Interviewer: The target is phosphoheptose isomerase from Pseudomonadota: MDSFDITADFFHQQIAQISLSADSVAGMAEAAAPVIAGAMMAERRVYSIGTGVDAHIARTFCHAIREGLGAERPSLPITPLTSDAADPIDAAAHWIAREIRTLGQPGDVAVVWGSNLTASGVDSLHSALTQREVTAFWIGATSPSHSLPFSDANPSVRLGLCTMTAVAMARIVESVLFDH

The starting minibinder is: SLTKDDALDRIERFLRRLFRSWSYDDYDFDYFKEFLKNSNMYKFFKRYFGELGVDLSDEDLDDLDFDDFDFDDD

Here is the predicted structure of the unmutated complex.
Amino acid sequence: MDSFDITADFFHQQIAQISLSADSVAGMAEAAAPVIAGAMMAERRVYSIGTGVDAHIARTFCHAIREGLGAERPSLPITPLTSDAADPIDAAAHWIAREIRTLGQPGDVAVVWGSNLTASGVDSLHSALTQREVTAFWIGATSPSHSLPFSDANPSVRLGLCTMTAVAMARIVESVLFDH
Amino acid sequence: SLTKDDALDRIERFLRRLFRSWSYDDYDFDYFKEFLKNSNMYKFFKRYFGELGVDLSDEDLDDLDFDDFDFDDD
């Protein structure tokens, strides 16, 4: 199989999953964006959480919220809680859970980019978020909180879906606050 | 319970934070006010505080005091 065939197969899989996921991504963005904007209004913190490769998605979301992706508008408050550590990924999740226990307050909101989390990492983060009463939206993983796990996608396709979801959610937050 | 004055005070604080983050050399307070007028923000404030039991009108929001946003407005 040559590089063209590898690329074509990946894009075919990605396109299929985008088509299957479009409504659920729109639903997640519609649910999360007003809650995120409300936290900002209430002087609560918004966290973007990710470990390993998901740390980059979390920071992309932070940049999109703070600076926008081409829109001229005020910067919006958001805090990354990230660790680039990929080995072991559970230790990174436990470290972030400790930060949530330190920083989290009722009315804070978190978006968790969890495509590479283990079940233990999910449990650790969920426990900390719940203990501190931080409202959470999960992308790329399943938790008892509001989740969009992309379970039918393989890992590389799921990463692409999570990245696109970060862009989509940031645009809907902008629309809630700023667009006509 | 939350009063109308409390809601307007919270809105003023939120808008002050936004203005601080938006102070470009080419923009002044009048431009910021025009941006707000053309945005969804009044609709967002009415919805947010309406769910908290405060009924805000456009007149209430038009009465917001922006005087302390721009201390170098001379």

Designer: All structures and outcomes here are computed predictions, not measurements.

Interviewer: What does F14Y/F32Y/F35V do to the binder?

Designer: The modelled interaction gets much weaker, with no reliable placement on the target. Originally, binder F14 in helix 1 rests against target M40, M41 and L177, and F35 in helix 2 against target R73, P74 and F178. Binder F32 only grazes target P74. An added hydroxyl at 14 or a lost ring at 35 could spoil this largely nonpolar fit.

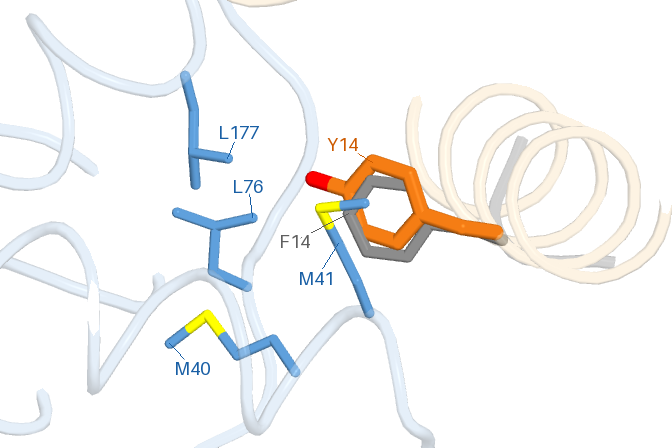
Binder F14Y beside target M40, M41 and L177, with the old side chain gray, the new one orange and target residues blue. Dashes in these pictures mark polar contacts in a single prediction; the text follows the consensus of the predictions, so the two can differ.

Interviewer: And F14R/F32V/Y48M?

Designer: The calculation disfavors it. Binder R14 hydrogen-bonds to the backbone of target M40 but loses target L177, so arginine seems a poor replacement for the hydrophobic ring. In helix 3, the binder's new M48 keeps target M41 and trades G38 for A42. Binder R13 also loses its salt bridge to target E43.

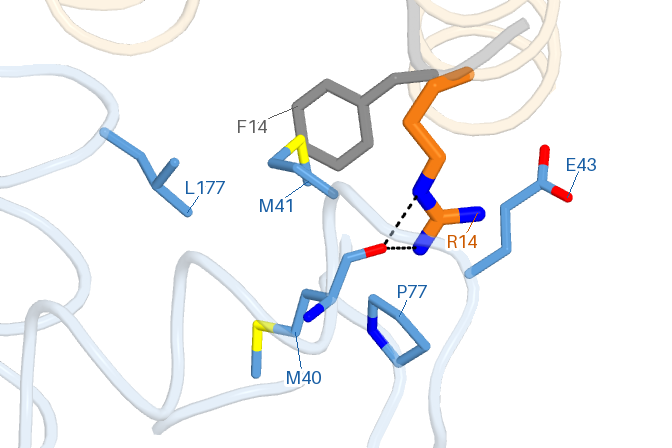
Binder F14R with target M40, M41, E43 and L177.

Interviewer: How about R17Y/L36V?

Designer: The modelled interaction gets stronger, and this becomes the parent, the design that further substitutions build on. In helix 1, binder R17 gives up a salt bridge to target E43 and a hydrogen bond to target M40's backbone, while Y17 lies against target P77. Aromatic rings pack well on proline, which may explain the gain. Binder position 36 makes no consistent contact either way, but its contribution isn't separable.

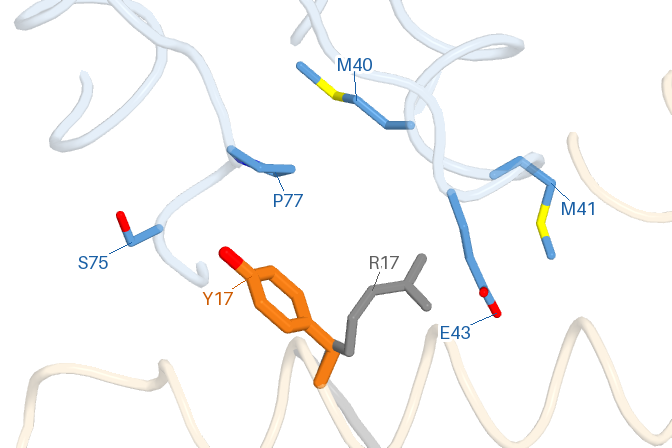
Binder R17Y with target M40, E43 and P77.

Interviewer: What happens with I11T/S23G?

Designer: The prediction is essentially unchanged, so the parent stays. Binder position 11 only brushes target M41 with either side chain, and loop position 23 has no lasting contact.

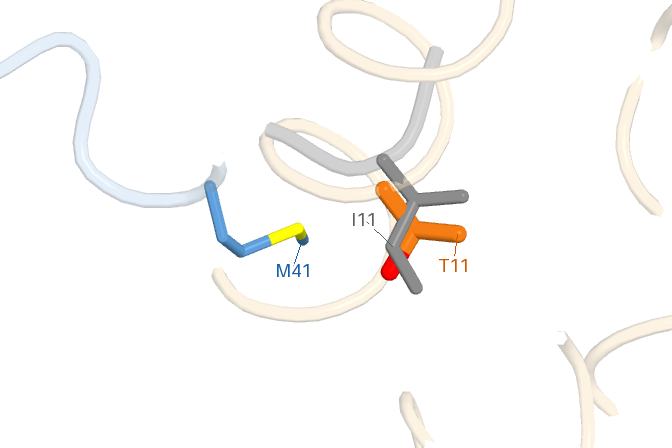
Binder I11T near target M41.

Interviewer: What about F44Y/F45E/Y48L?

Designer: It is strongly disfavored, and no dependable complex emerges. In the parent's helix 3, F44, F45 and Y48 surround target M41, with F44 also reaching target A37, V176 and L177. Introducing a charge and a hydroxyl while removing rings probably disrupts this hydrophobic cluster.

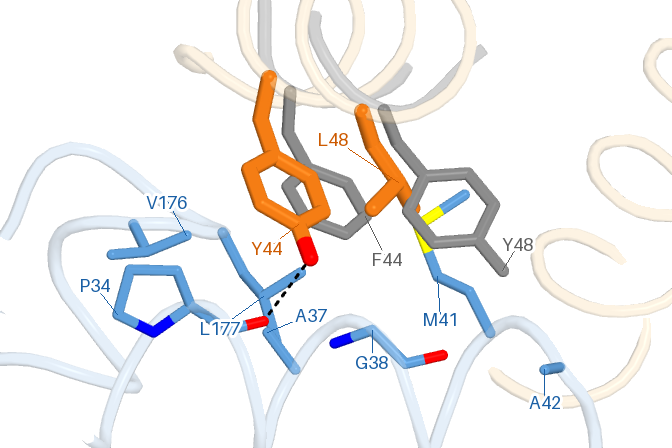
Binder F44Y/Y48L with target A37, G38, M41 and L177.

Interviewer: And Y17M/S39Y/N40V?

Designer: The modelled interaction weakens. Binder M17 still meets target P77, but Y39 loses the serine's contact with target F178. At the start of helix 3, binder V40 lacks asparagine's hydrogen bond to the backbone of target S175. Backbone pairing of binder 40 and 41 with target F178 and L177 also disappears, suggesting that this polar anchor matters.

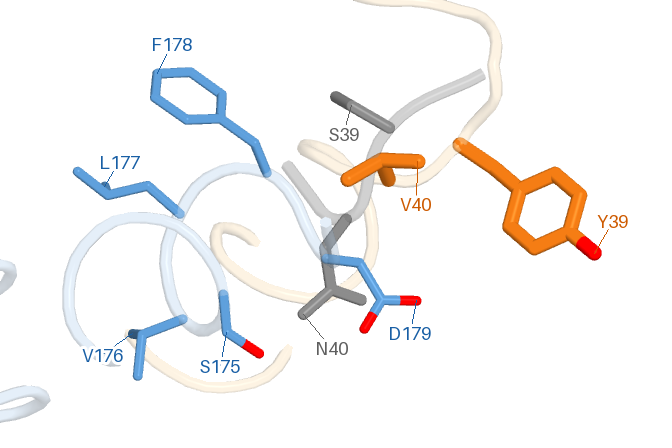
Binder N40V/S39Y with target S175, L177, F178 and D179.

Interviewer: What does M41L/D68S do?

Designer: The calculation shows no real preference, and the parent stands. Binder L41 keeps the backbone hydrogen bond to target L177 and adds packing against it. Binder L18 gains target F178, and binder S21 settles against target S75, without evident benefit. Binder position 68 remains outside the interface.

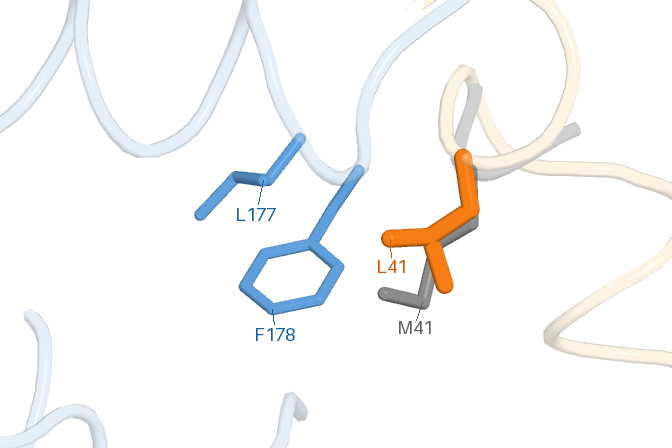
Binder M41L with target L177 and F178.

Interviewer: How does Y17Q/S21E/F49V fare?

Designer: It is disfavored. Binder Q17 hardly reaches target P77, E21 loses the serine's hydrogen bond to target S75's backbone, and V49 no longer reaches target M41. Glutamate's side chain can't normally donate that bond, though any of these losses could contribute.

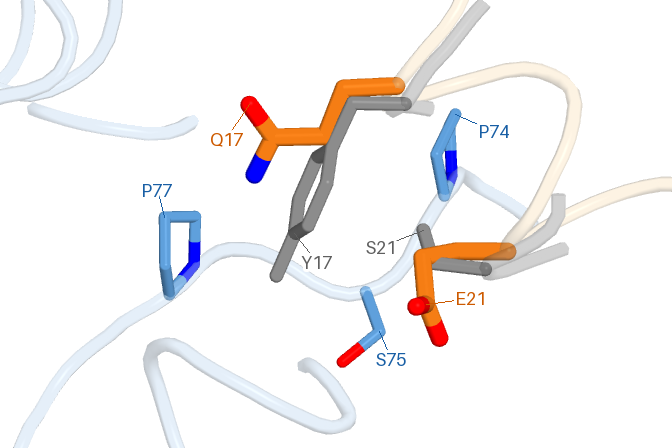
Binder S21E/Y17Q with target P74, S75 and P77.

Interviewer: And Y17G/W22L/F35N?

Designer: The modelled interaction becomes far weaker. Binder G17 and N35 lose their target contacts, while L22, in the loop after helix 1, keeps target P74 but loses R73. Removing these rings likely leaves the target's proline-containing loop poorly covered.

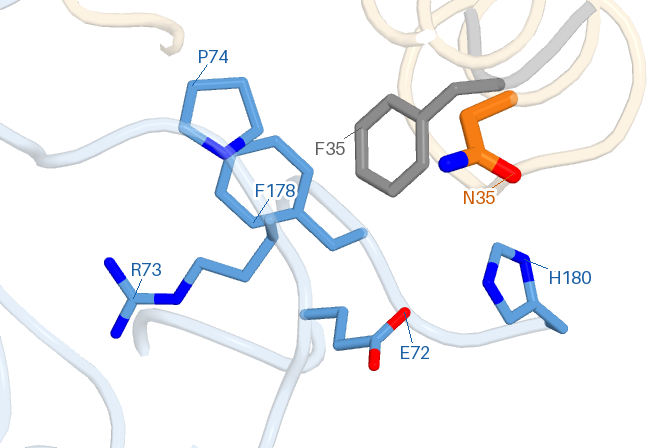
Binder F35N with target R73, P74 and F178.

Interviewer: What about F14L/Y17K/F32W?

Designer: That gives a weaker modelled interaction. Binder L14 retains only target M41, K17 just skims target P77, and W32 makes no stable contact. Binder hydrogen bonds to target S75 and E72 also go. Leucine's shorter reach suggests that hydrophobicity alone isn't enough at 14.

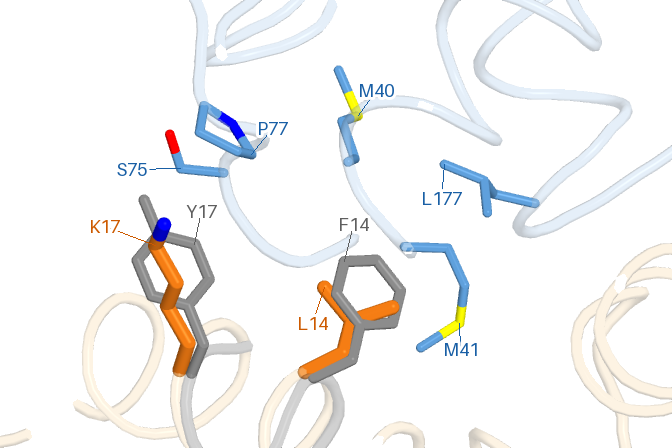
Binder F14L/Y17K with target M40, M41, P77 and L177.

Interviewer: And F14L/F35I/N40D?

Designer: The calculation heavily disfavors it, and the binder's position is too uncertain to read contacts. The parent's rings at 14 and 35 are gone. Aspartate also can't replace binder N40's amide as a donor to target S175, and might repel target D179.

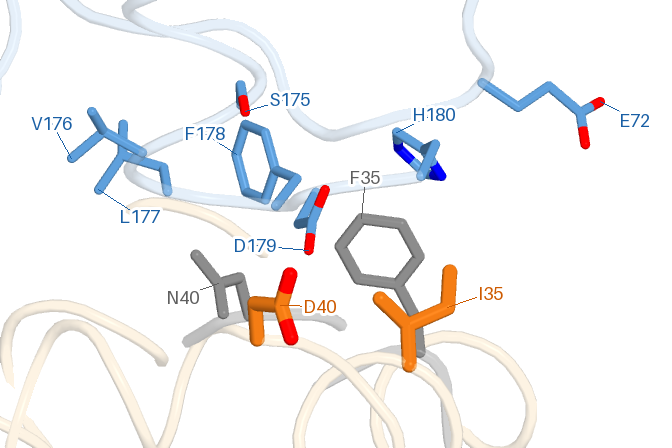
Binder N40D/F35I laid onto the parent's pose, with target S175, F178 and D179.

Interviewer: What comes of F14Y/Y24H/S39W?

Designer: The modelled interaction weakens sharply. Binder Y14 loses target L177, and position 24 has no steady partner before or after. Binder W39 spreads across target E72, R73, F178 and H180, but neighboring N40 loses its hydrogen bonds to target S175 and F178. The added bulk may displace that anchor.

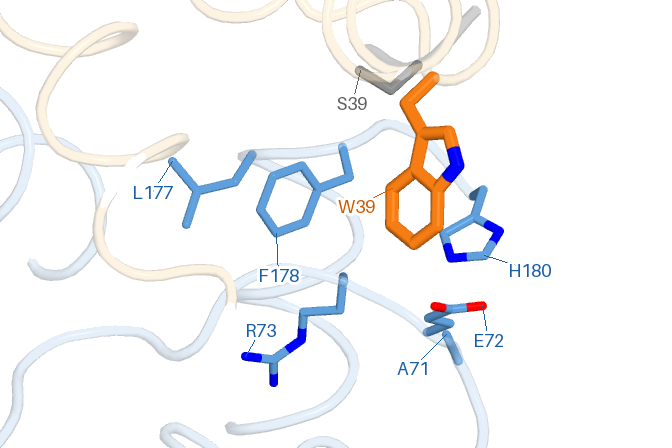
Binder S39W with target E72, R73, F178 and H180.

Interviewer: How about F14Y/M41L/F44Y?

Designer: It is strongly disfavored. Binder Y14 again loses target L177. Binder Y44 gains hydrogen bonds to the backbone of target A37 and G38 but loses target M41. Since L41 was tolerated earlier, suspicion falls on the tyrosines, whose hydroxyls may fit this nonpolar patch poorly.

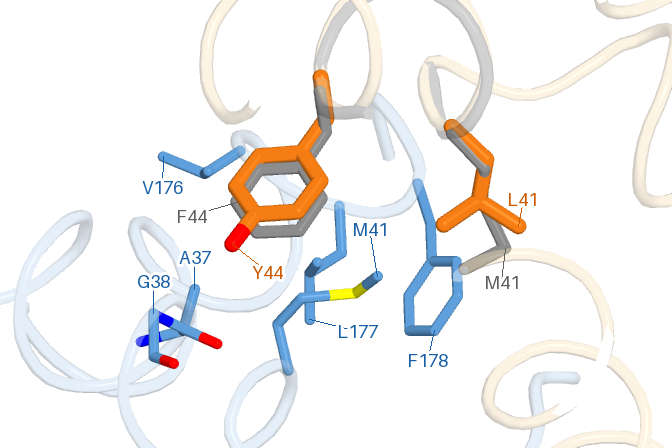
Binder F44Y/M41L with target A37, G38, M41 and L177.

Interviewer: And F35L/M41I?

Designer: The modelled interaction is weaker. Binder L35 keeps phenylalanine's partners, but I41 loses target F178, as does binder N40. Isoleucine's branching near the backbone may disturb the anchor, or leucine may fill position 35 less well.

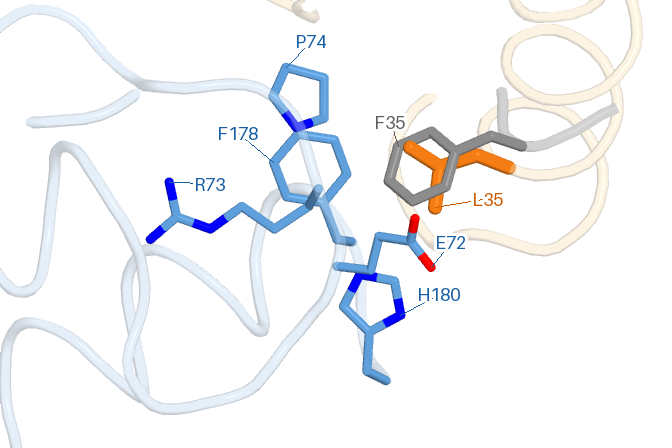
Binder F35L with target R73, P74 and F178.

Interviewer: What does Y17E/M41W do?

Designer: The calculation disfavors it by a wide margin and finds no convincing pose. Glutamate removes the binder's ring from target P77, and tryptophan may be too bulky where the parent's M41 meets target L177 and F178.

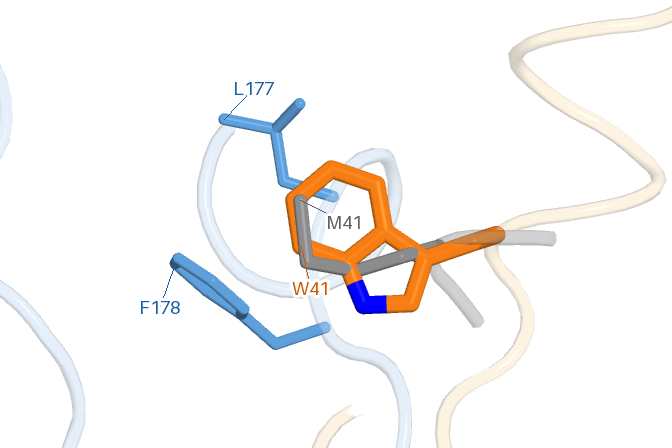
Binder M41W with target L177 and F178.

Interviewer: And R10M/I11T/M41L?

Designer: This is favored and becomes the parent. Binder M10 lightly touches target M41 and A42, where arginine grazed only M41, and T11 remains peripheral. Binder L41, L18 and S21 gain the same packing seen with M41L/D68S, so contacts don't readily explain the improvement. I11T and M41L each appeared in neutral designs, which points toward R10M or the combination.

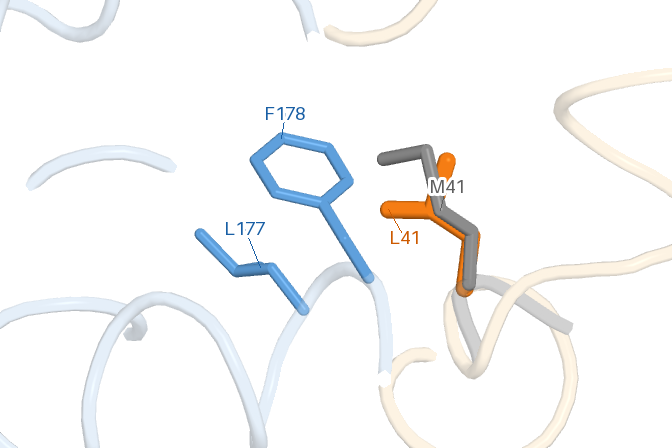
Binder M41L with target L177 and F178.

Interviewer: What about S39M/N40I/Y48W?

Designer: The modelled interaction gets far weaker, without a trustworthy pose. Isoleucine removes the binder amide that bonds to target S175. Larger binder side chains might also crowd target F178 at position 39, and target G38 and M41 at position 48.

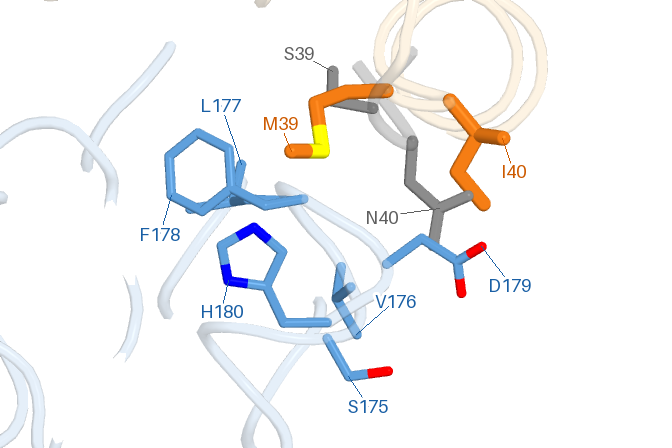
Binder N40I/S39M with target S175, F178 and D179.

Interviewer: Which design comes out best overall?

Designer: The one carrying R10M/I11T/R17Y/L36V/M41L. The calculation greatly favors it over the start, and its predicted interface is confident. Its sequence is: SLTKDDALDMTERFLRYLFRSWSYDDYDFDYFKEFVKNSNLYKFFKRYFGELGVDLSDEDLDDLDFDDFDFDDD

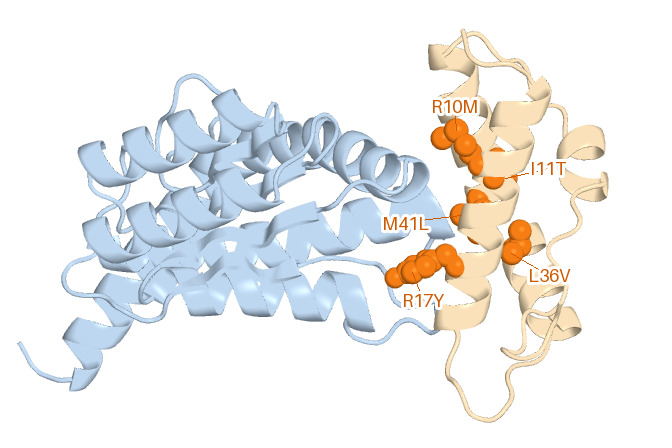
The final complex, with the target pale blue, the binder pale orange and side chains differing from the start as orange spheres.

Interviewer: So what does this target want from a binder?

Designer: The predictions favor an aromatic surface with precise backbone hydrogen bonds. Binder F14, F44, F45, Y48 and F49 gather around target M41. Binder Y17 covers target P77, while L18, W22 and F35 cover target P74 and its surroundings.

For polar anchoring, they favor binder S21 against target S75, R13 opposite target E43, and N40 beside target S175 and F178. Next to N40, a small serine suits position 39, and leucine or methionine suits 41.

They disfavor designs with tyrosine at binder 14 or 44, nonaromatic residues at 14 or 35, bulk at 39, isoleucine or tryptophan at 41, or replacements for Y17 or N40. Because substitutions came in groups, these individual preferences remain inferences.